Q: A glycine, with no side chain to cover its backbone, sits near the start of a helix in this binding site. The target is a PqqD family protein from Thermoprotei.

Target sequence: MSGKVATTYERVKELKPSKAGSELGFDGQNYLVALSENDVYALAAGAYYVWSLCNGEKTVEQIVKEITTELSSVSESKEKIEEEELREPVALILEQLARVGLISYK

Starting minibinder: QQQQQRSARARVLKKIRKIKRNRKKQSKANRKQQKLNILRFLRSWIMKARKKKGKNFREIFYFFLAAVVPVNDSDEIIEKILKILSQ

The predicted pose of the binder on its target:
């Protein structure tokens, strides 16, 4: 009956992810990023965009706010994207990137 | 077998260096347009996912927006690099 589990976002929100690797470009389907000549990853657009913002100087909370703002400003639609909608998805992307070495915290 | 693998890695490294040189020549306007295209794509899918509540939102987000997949084969890496360079 213990139900208290911190979300991924709550665990990482104050950490500052720093990207590793070199972007190679869009292959028509995915964005390629190379850690080395034999460590290449194909990133979907969301994963690539999050990775590109990880400069070691922004907390995860700040990255989520930036993404929310940019997604809201890219269209003339009045329908807004709420920060809450993006917190856990972005945090889970960051955990996947960390798992393969494309970002590191701190 | 070892020599063959070293040769394939050397070819990949040479191609990666070429891409890096080409990206240094990429204009600021092209980079800005790429970002706008990504943001419009992401927004479109998020809005579609919002209409499908609950579990479908997470599945759409993970499969179309969040995937991170290794490309382990040197020939596949070279093929993808050549496709990028042809653009």

How do they meet?

A: That glycine, target G46, forms a backbone hydrogen bond with binder L65. A short binder strand pairs with a target strand, and helices pack around it. These structures and all effects on binding are computed estimates, plausible but unmeasured. Residues belong to the binder unless labelled as the target's.

Q: Each step modifies the current lead, initially the starting design. How does F64->M change binding?

A: It leaves predicted binding as is. Either side chain only grazes target A44, so little is at stake. The swap is dropped.

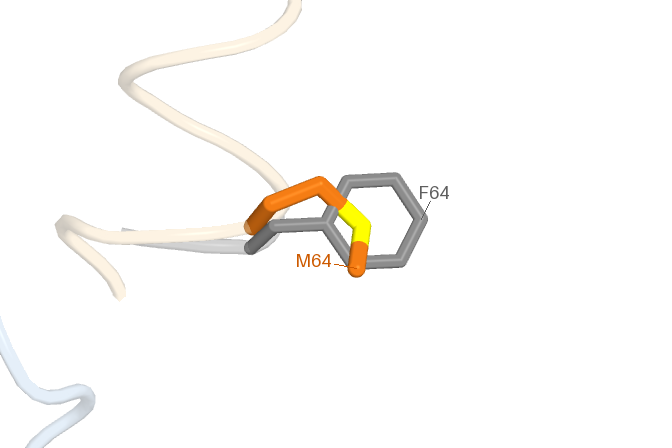
F64->M, with the old side chain gray and the new orange; target residues, blue in other close-ups, are too distant to appear. Each close-up shows one of several predicted models, with close polar atoms joined by dashes; the discussion ignores those that don't recur across predictions.

Q: Does R50->Q leave binding unchanged?

A: Yes, essentially, in the prediction. Arginine forms salt bridges with target E79 and E85 and bonds to the target K80 backbone. Glutamine only hydrogen-bonds to target E85, which apparently suffices. R50 stays.

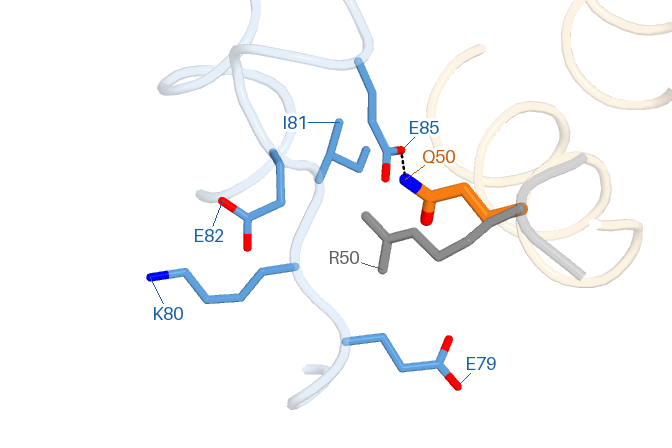
R50->Q beside target E79, K80 and E85.

Q: What does F61->L do to affinity?

A: It leaves modelled affinity alone. Leucine keeps target P89 but loses target I93, a contact that seems dispensable here. F61 stays.

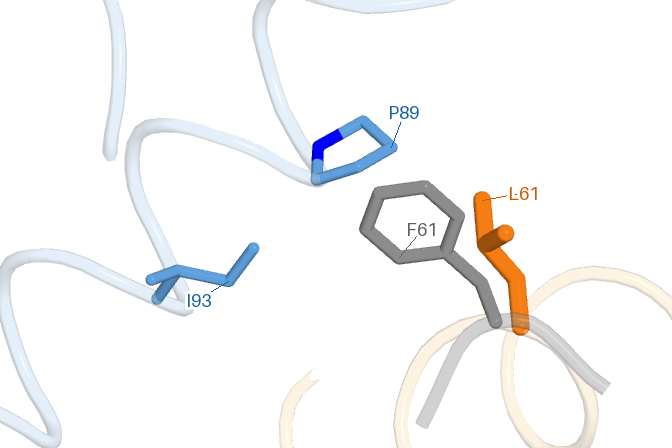
F61->L beside target P89 and I93.

Q: Evaluate F57->N/Y62->I/I77->S.

A: Predicted affinity decreases. F57 loses its light touch on target E85 and P89, Y62 its packing against target L92, and I77 its hold on target V40. Lost hydrophobic contact is a likely cause, though no single swap can be blamed. None is kept.

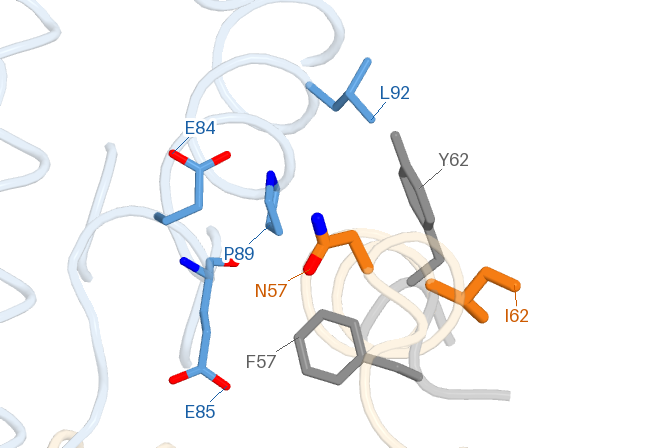
Y62->I and F57->N near target E85, P89 and L92.

Q: Is A67->E favourable or unfavourable?

A: Neither; the prediction looks neutral. This loop residue bonds to target A44 backbone to backbone, which glutamate does too. A67 stays.

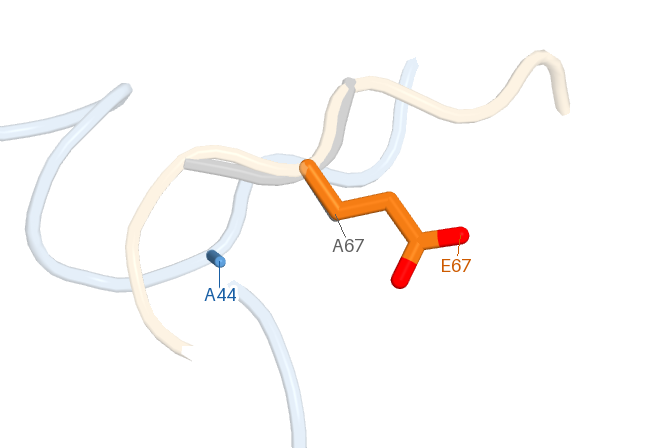
A67->E beside target A44.

Q: Explain how R23->N/P70->D/V71->L changes binding.

A: It sharply erodes predicted binding. Position 23 trades its salt bridge with target E23 for a bond to the backbone, position 70 stops packing against target Y41, and position 71 loses its backbone bond to target V40. Frayed strand pairing may contribute. All are discarded.

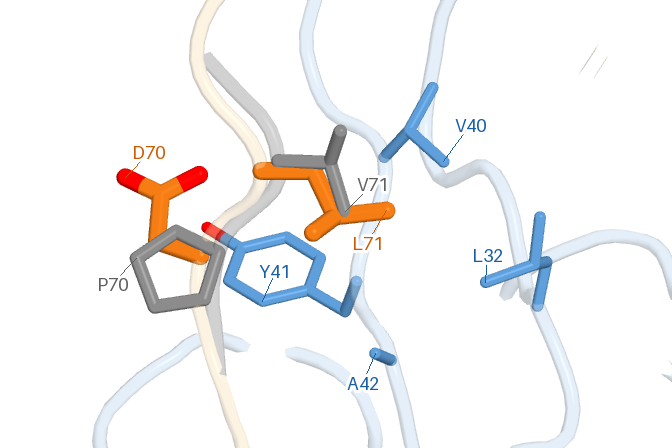
V71->L and P70->D near target V40, Y41 and A42.

Q: Does L42->M/M47->L/F64->Y leave binding unchanged?

A: No, predicted binding goes up, and this becomes the current lead. M42 rests against target A45, G46 and Y49, just like leucine. L47 keeps target E79 while R43 takes over target I81, and Y64 only skims the surface. These contacts don't clearly explain the gain.

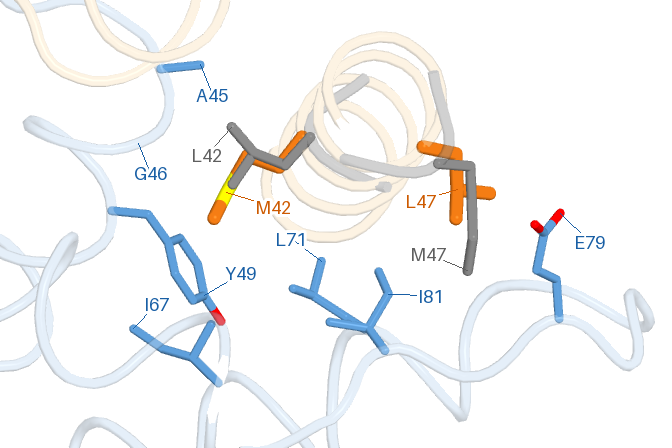
L42->M and M47->L among target G46, Y49, E79 and I81.

Q: What does L39->Y/I46->M/R50->E do to affinity?

A: It greatly reduces expected affinity, leaving no reliable placement for the binder. In the current lead, L39 nestles among target Y49, E70, L71 and V74, and I46 meets target I81. Tyrosine may crowd its niche, and E50 may repel target E79 and E85. Nothing carries forward.

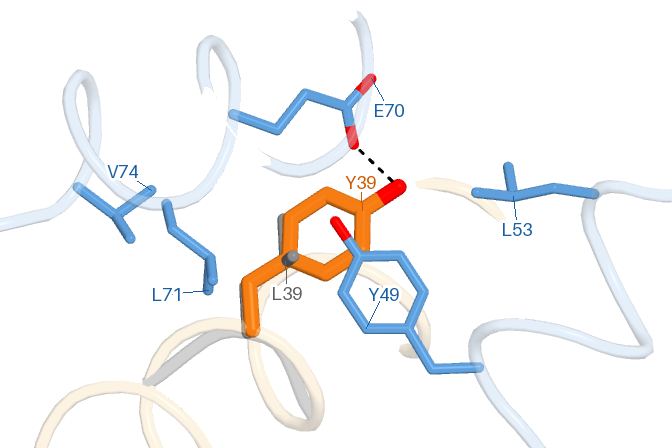
L39->Y with target Y49, E70, L71 and V74.

Q: Evaluate the effect of M42->A/Y64->F/A67->T.

A: Computed affinity decreases, so the current lead stands. Alanine gives up target A45, G46 and Y49 and merely brushes target L71, while positions 64 and 67 keep their contacts. A cavity at 42 is plausible, but this step doesn't isolate it.

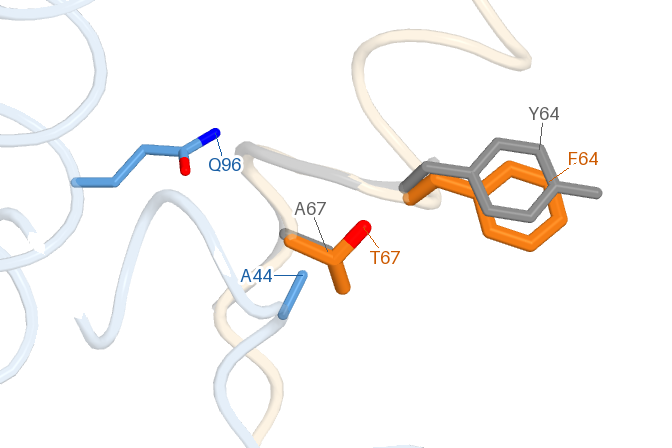
A67->T and Y64->F near target A44 and Q96.

Q: State whether M42->K is favourable or unfavourable.

A: Strongly unfavourable in the prediction, which no longer settles on a trustworthy complex. Methionine lies against target A45, G46 and Y49, where lysine would presumably bury a charge without a partner. M42 stays.

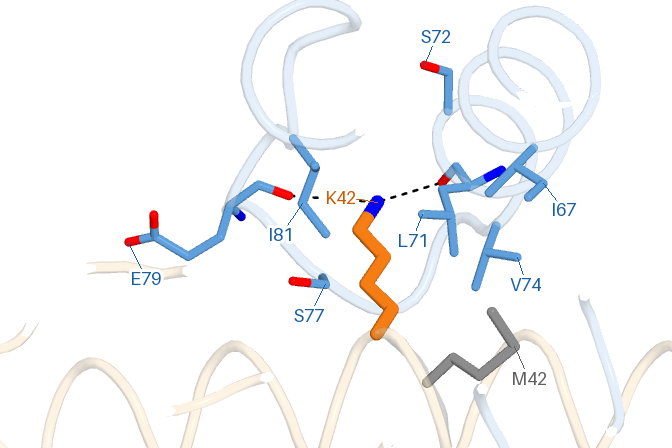
M42->K with target I67, L71 and V74.

Q: How does Y64->F alone change binding?

A: It leaves modelled binding as is, and Y64 stays. Both rings just brush target A44 and A45. This suggests the earlier gain comes from position 42, 47 or both, and the loss with M42->A/Y64->F/A67->T from 42, 67 or both.

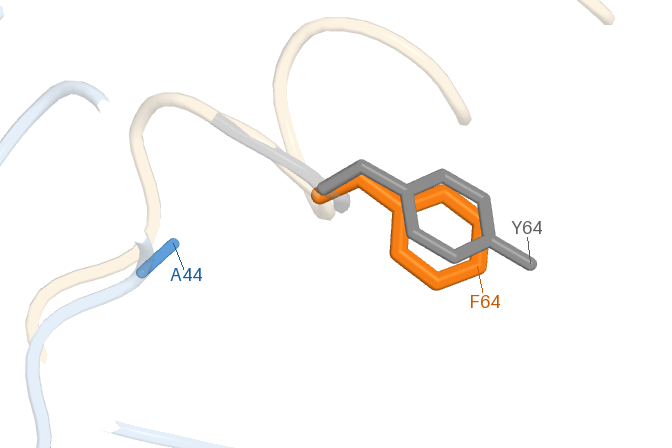
Y64->F beside target A44.

Q: Does I38->M/M42->Y/I81->N leave binding unchanged?

A: No, predicted binding falls steeply. Position 38 loses the rings of target Y31 and Y48, position 42 shifts from target A45 and Y49 toward target L71, and position 81 lets go of target L24. Disturbed hydrophobic packing probably adds up across these patches. All are dropped.

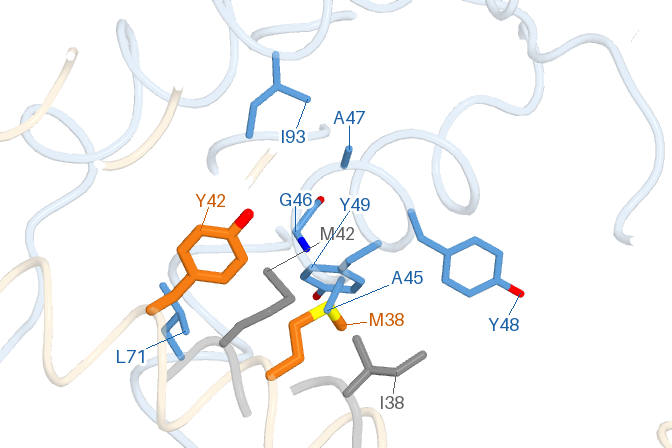
M42->Y and I38->M among target A45, G46, Y48, Y49 and L71.

Q: What does R9->Y/I46->K/L65->R do to affinity?

A: It reduces expected affinity severely, with no dependable binding arrangement. In the current lead, which stands, R9 meets target E37 and N38, I46 meets target I81, and L65 sits by target G46 and A47. Charges at the formerly hydrophobic positions may be costly, though R9->Y could contribute.

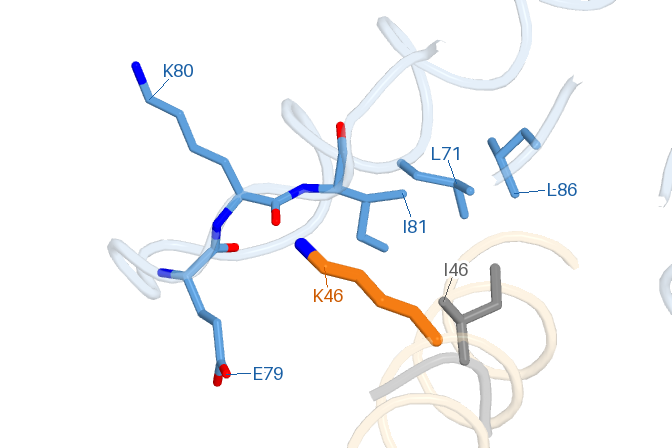
I46->K, laid onto the earlier design's pose, near target L71, I81 and L86.

Q: Evaluate R50->Y/K80->R/I84->A.

A: Modelled affinity decreases. Y50 lies against target E85 without arginine's salt bridges, while R80 preserves the bridge to target D27. A84 retains target G25 and F26 but no longer reaches target L24, D27 or L32. Since glutamine is tolerated at 50, lost packing at 84 is a reasonable suspect. None is kept.

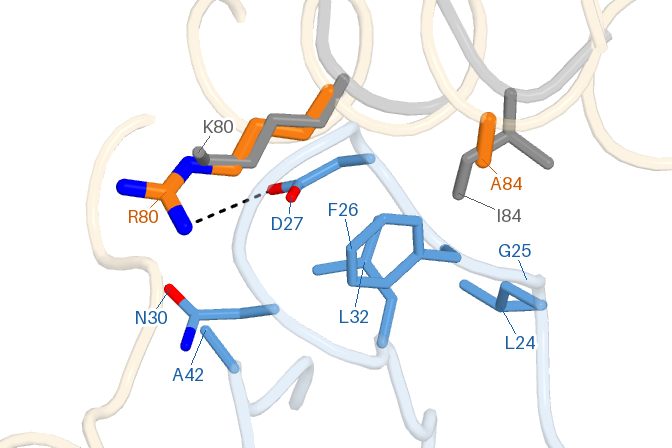
I84->A and K80->R near target L24, F26, D27 and L32.

Q: Is L65->F favourable or unfavourable for binding?

A: Favourable, as predicted, and it joins the current lead. The backbone bonds to target G46 and A47 persist, and the ring adds packing against target G46 and I93. Glycine probably leaves room for a flat ring to lie close. I46 also gains target E85 and L86.

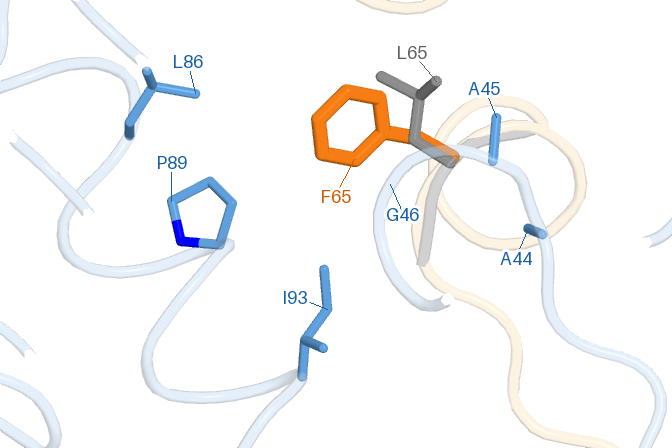
L65->F among target G46, L86, P89 and I93.

Q: Explain how R23->Y/Q34->L/K35->Q changes binding.

A: It erodes computed binding greatly. Y23 hydrogen-bonds to target E23 in place of a salt bridge, and Q35 loses both target Y49 and the bridge to target E70. L34 packs more closely against target Y31, apparently without compensating. All are discarded.

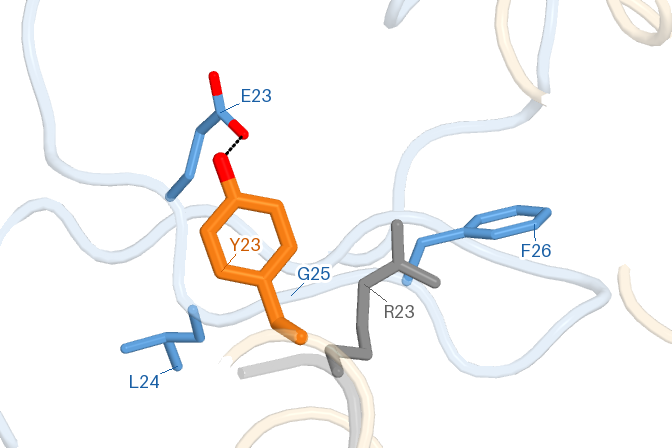
R23->Y near target E23 and L24, with the old binder laid onto the new pose.

Q: Does R23->Y alone leave binding unchanged?

A: No, predicted binding goes down, so R23 stays. Tyrosine still touches and hydrogen-bonds to target E23, suggesting that the missing charge matters. The drop is smaller than in the previous step, which also implicates position 34, 35 or both there.

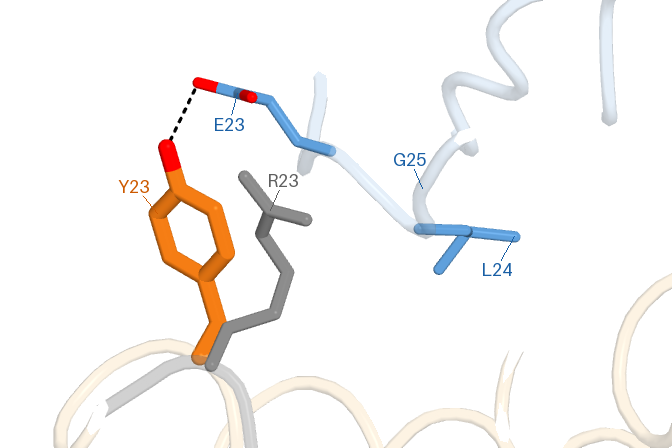
R23->Y beside target E23, L24 and G25.

Q: What does I19->V do to affinity?

A: It reduces predicted affinity. Isoleucine rests against target L24, while valine, a carbon shorter, only grazes target E23. That reach appears necessary, and I19 stays.

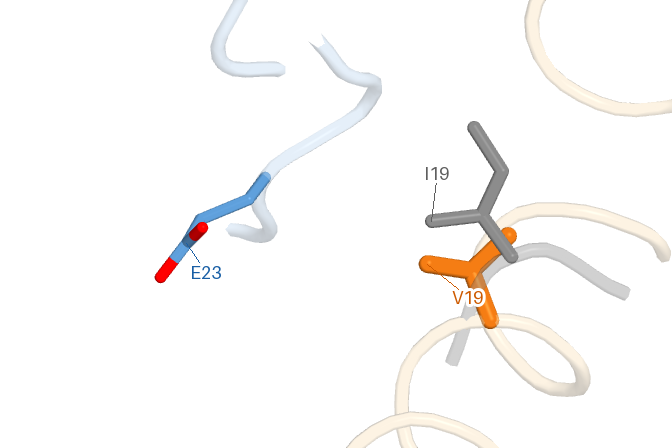
I19->V near target E23, with the old binder laid onto the new pose.

Q: Which design is best overall?

A: The one carrying L42->M/M47->L/F64->Y/L65->F, predicted to bind far better than the start, with a confidently modelled interface.

Its sequence: QQQQQRSARARVLKKIRKIKRNRKKQSKANRKQQKLNILRFMRSWILKARKKKGKNFREIFYFYFAAVVPVNDSDEIIEKILKILSQ

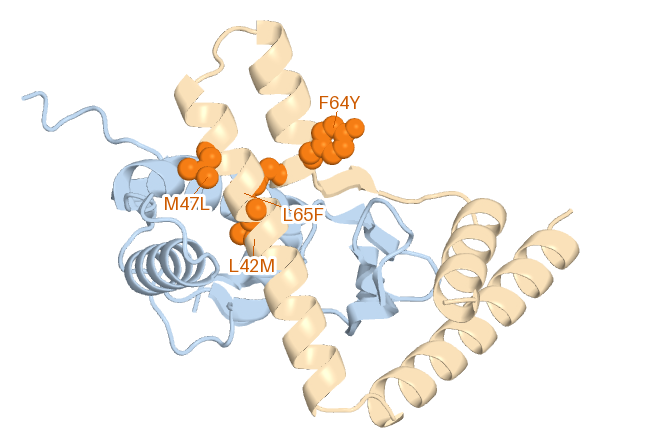
The whole final complex, with the target pale blue, the binder pale orange and side chains differing from the start as orange spheres.

Q: What does this target want from a binder?

A: The predictions favour close hydrophobic packing around target G46: phenylalanine at 65, reaching target I93, and methionine or leucine at 42, against target A45 and Y49. They also favour isoleucine at 19 for target L24 and arginine at 23 for target E23.

Evidence from combined swaps is less certain, but supports hydrophobic side chains at 38, 39, 46, 77, 81 and 84, lysine at 35, and intact backbone pairing from 67 through 71. Positions 50, 61, 64 and 67 each tolerate the single swaps tried.

The predictions disfavour lysine at 42, shortening 19 and removing the charge at 23. More tentatively, they argue against tiny or bulky residues at 42, charges at 46 and 65, and an acid at 50 facing the target's glutamates.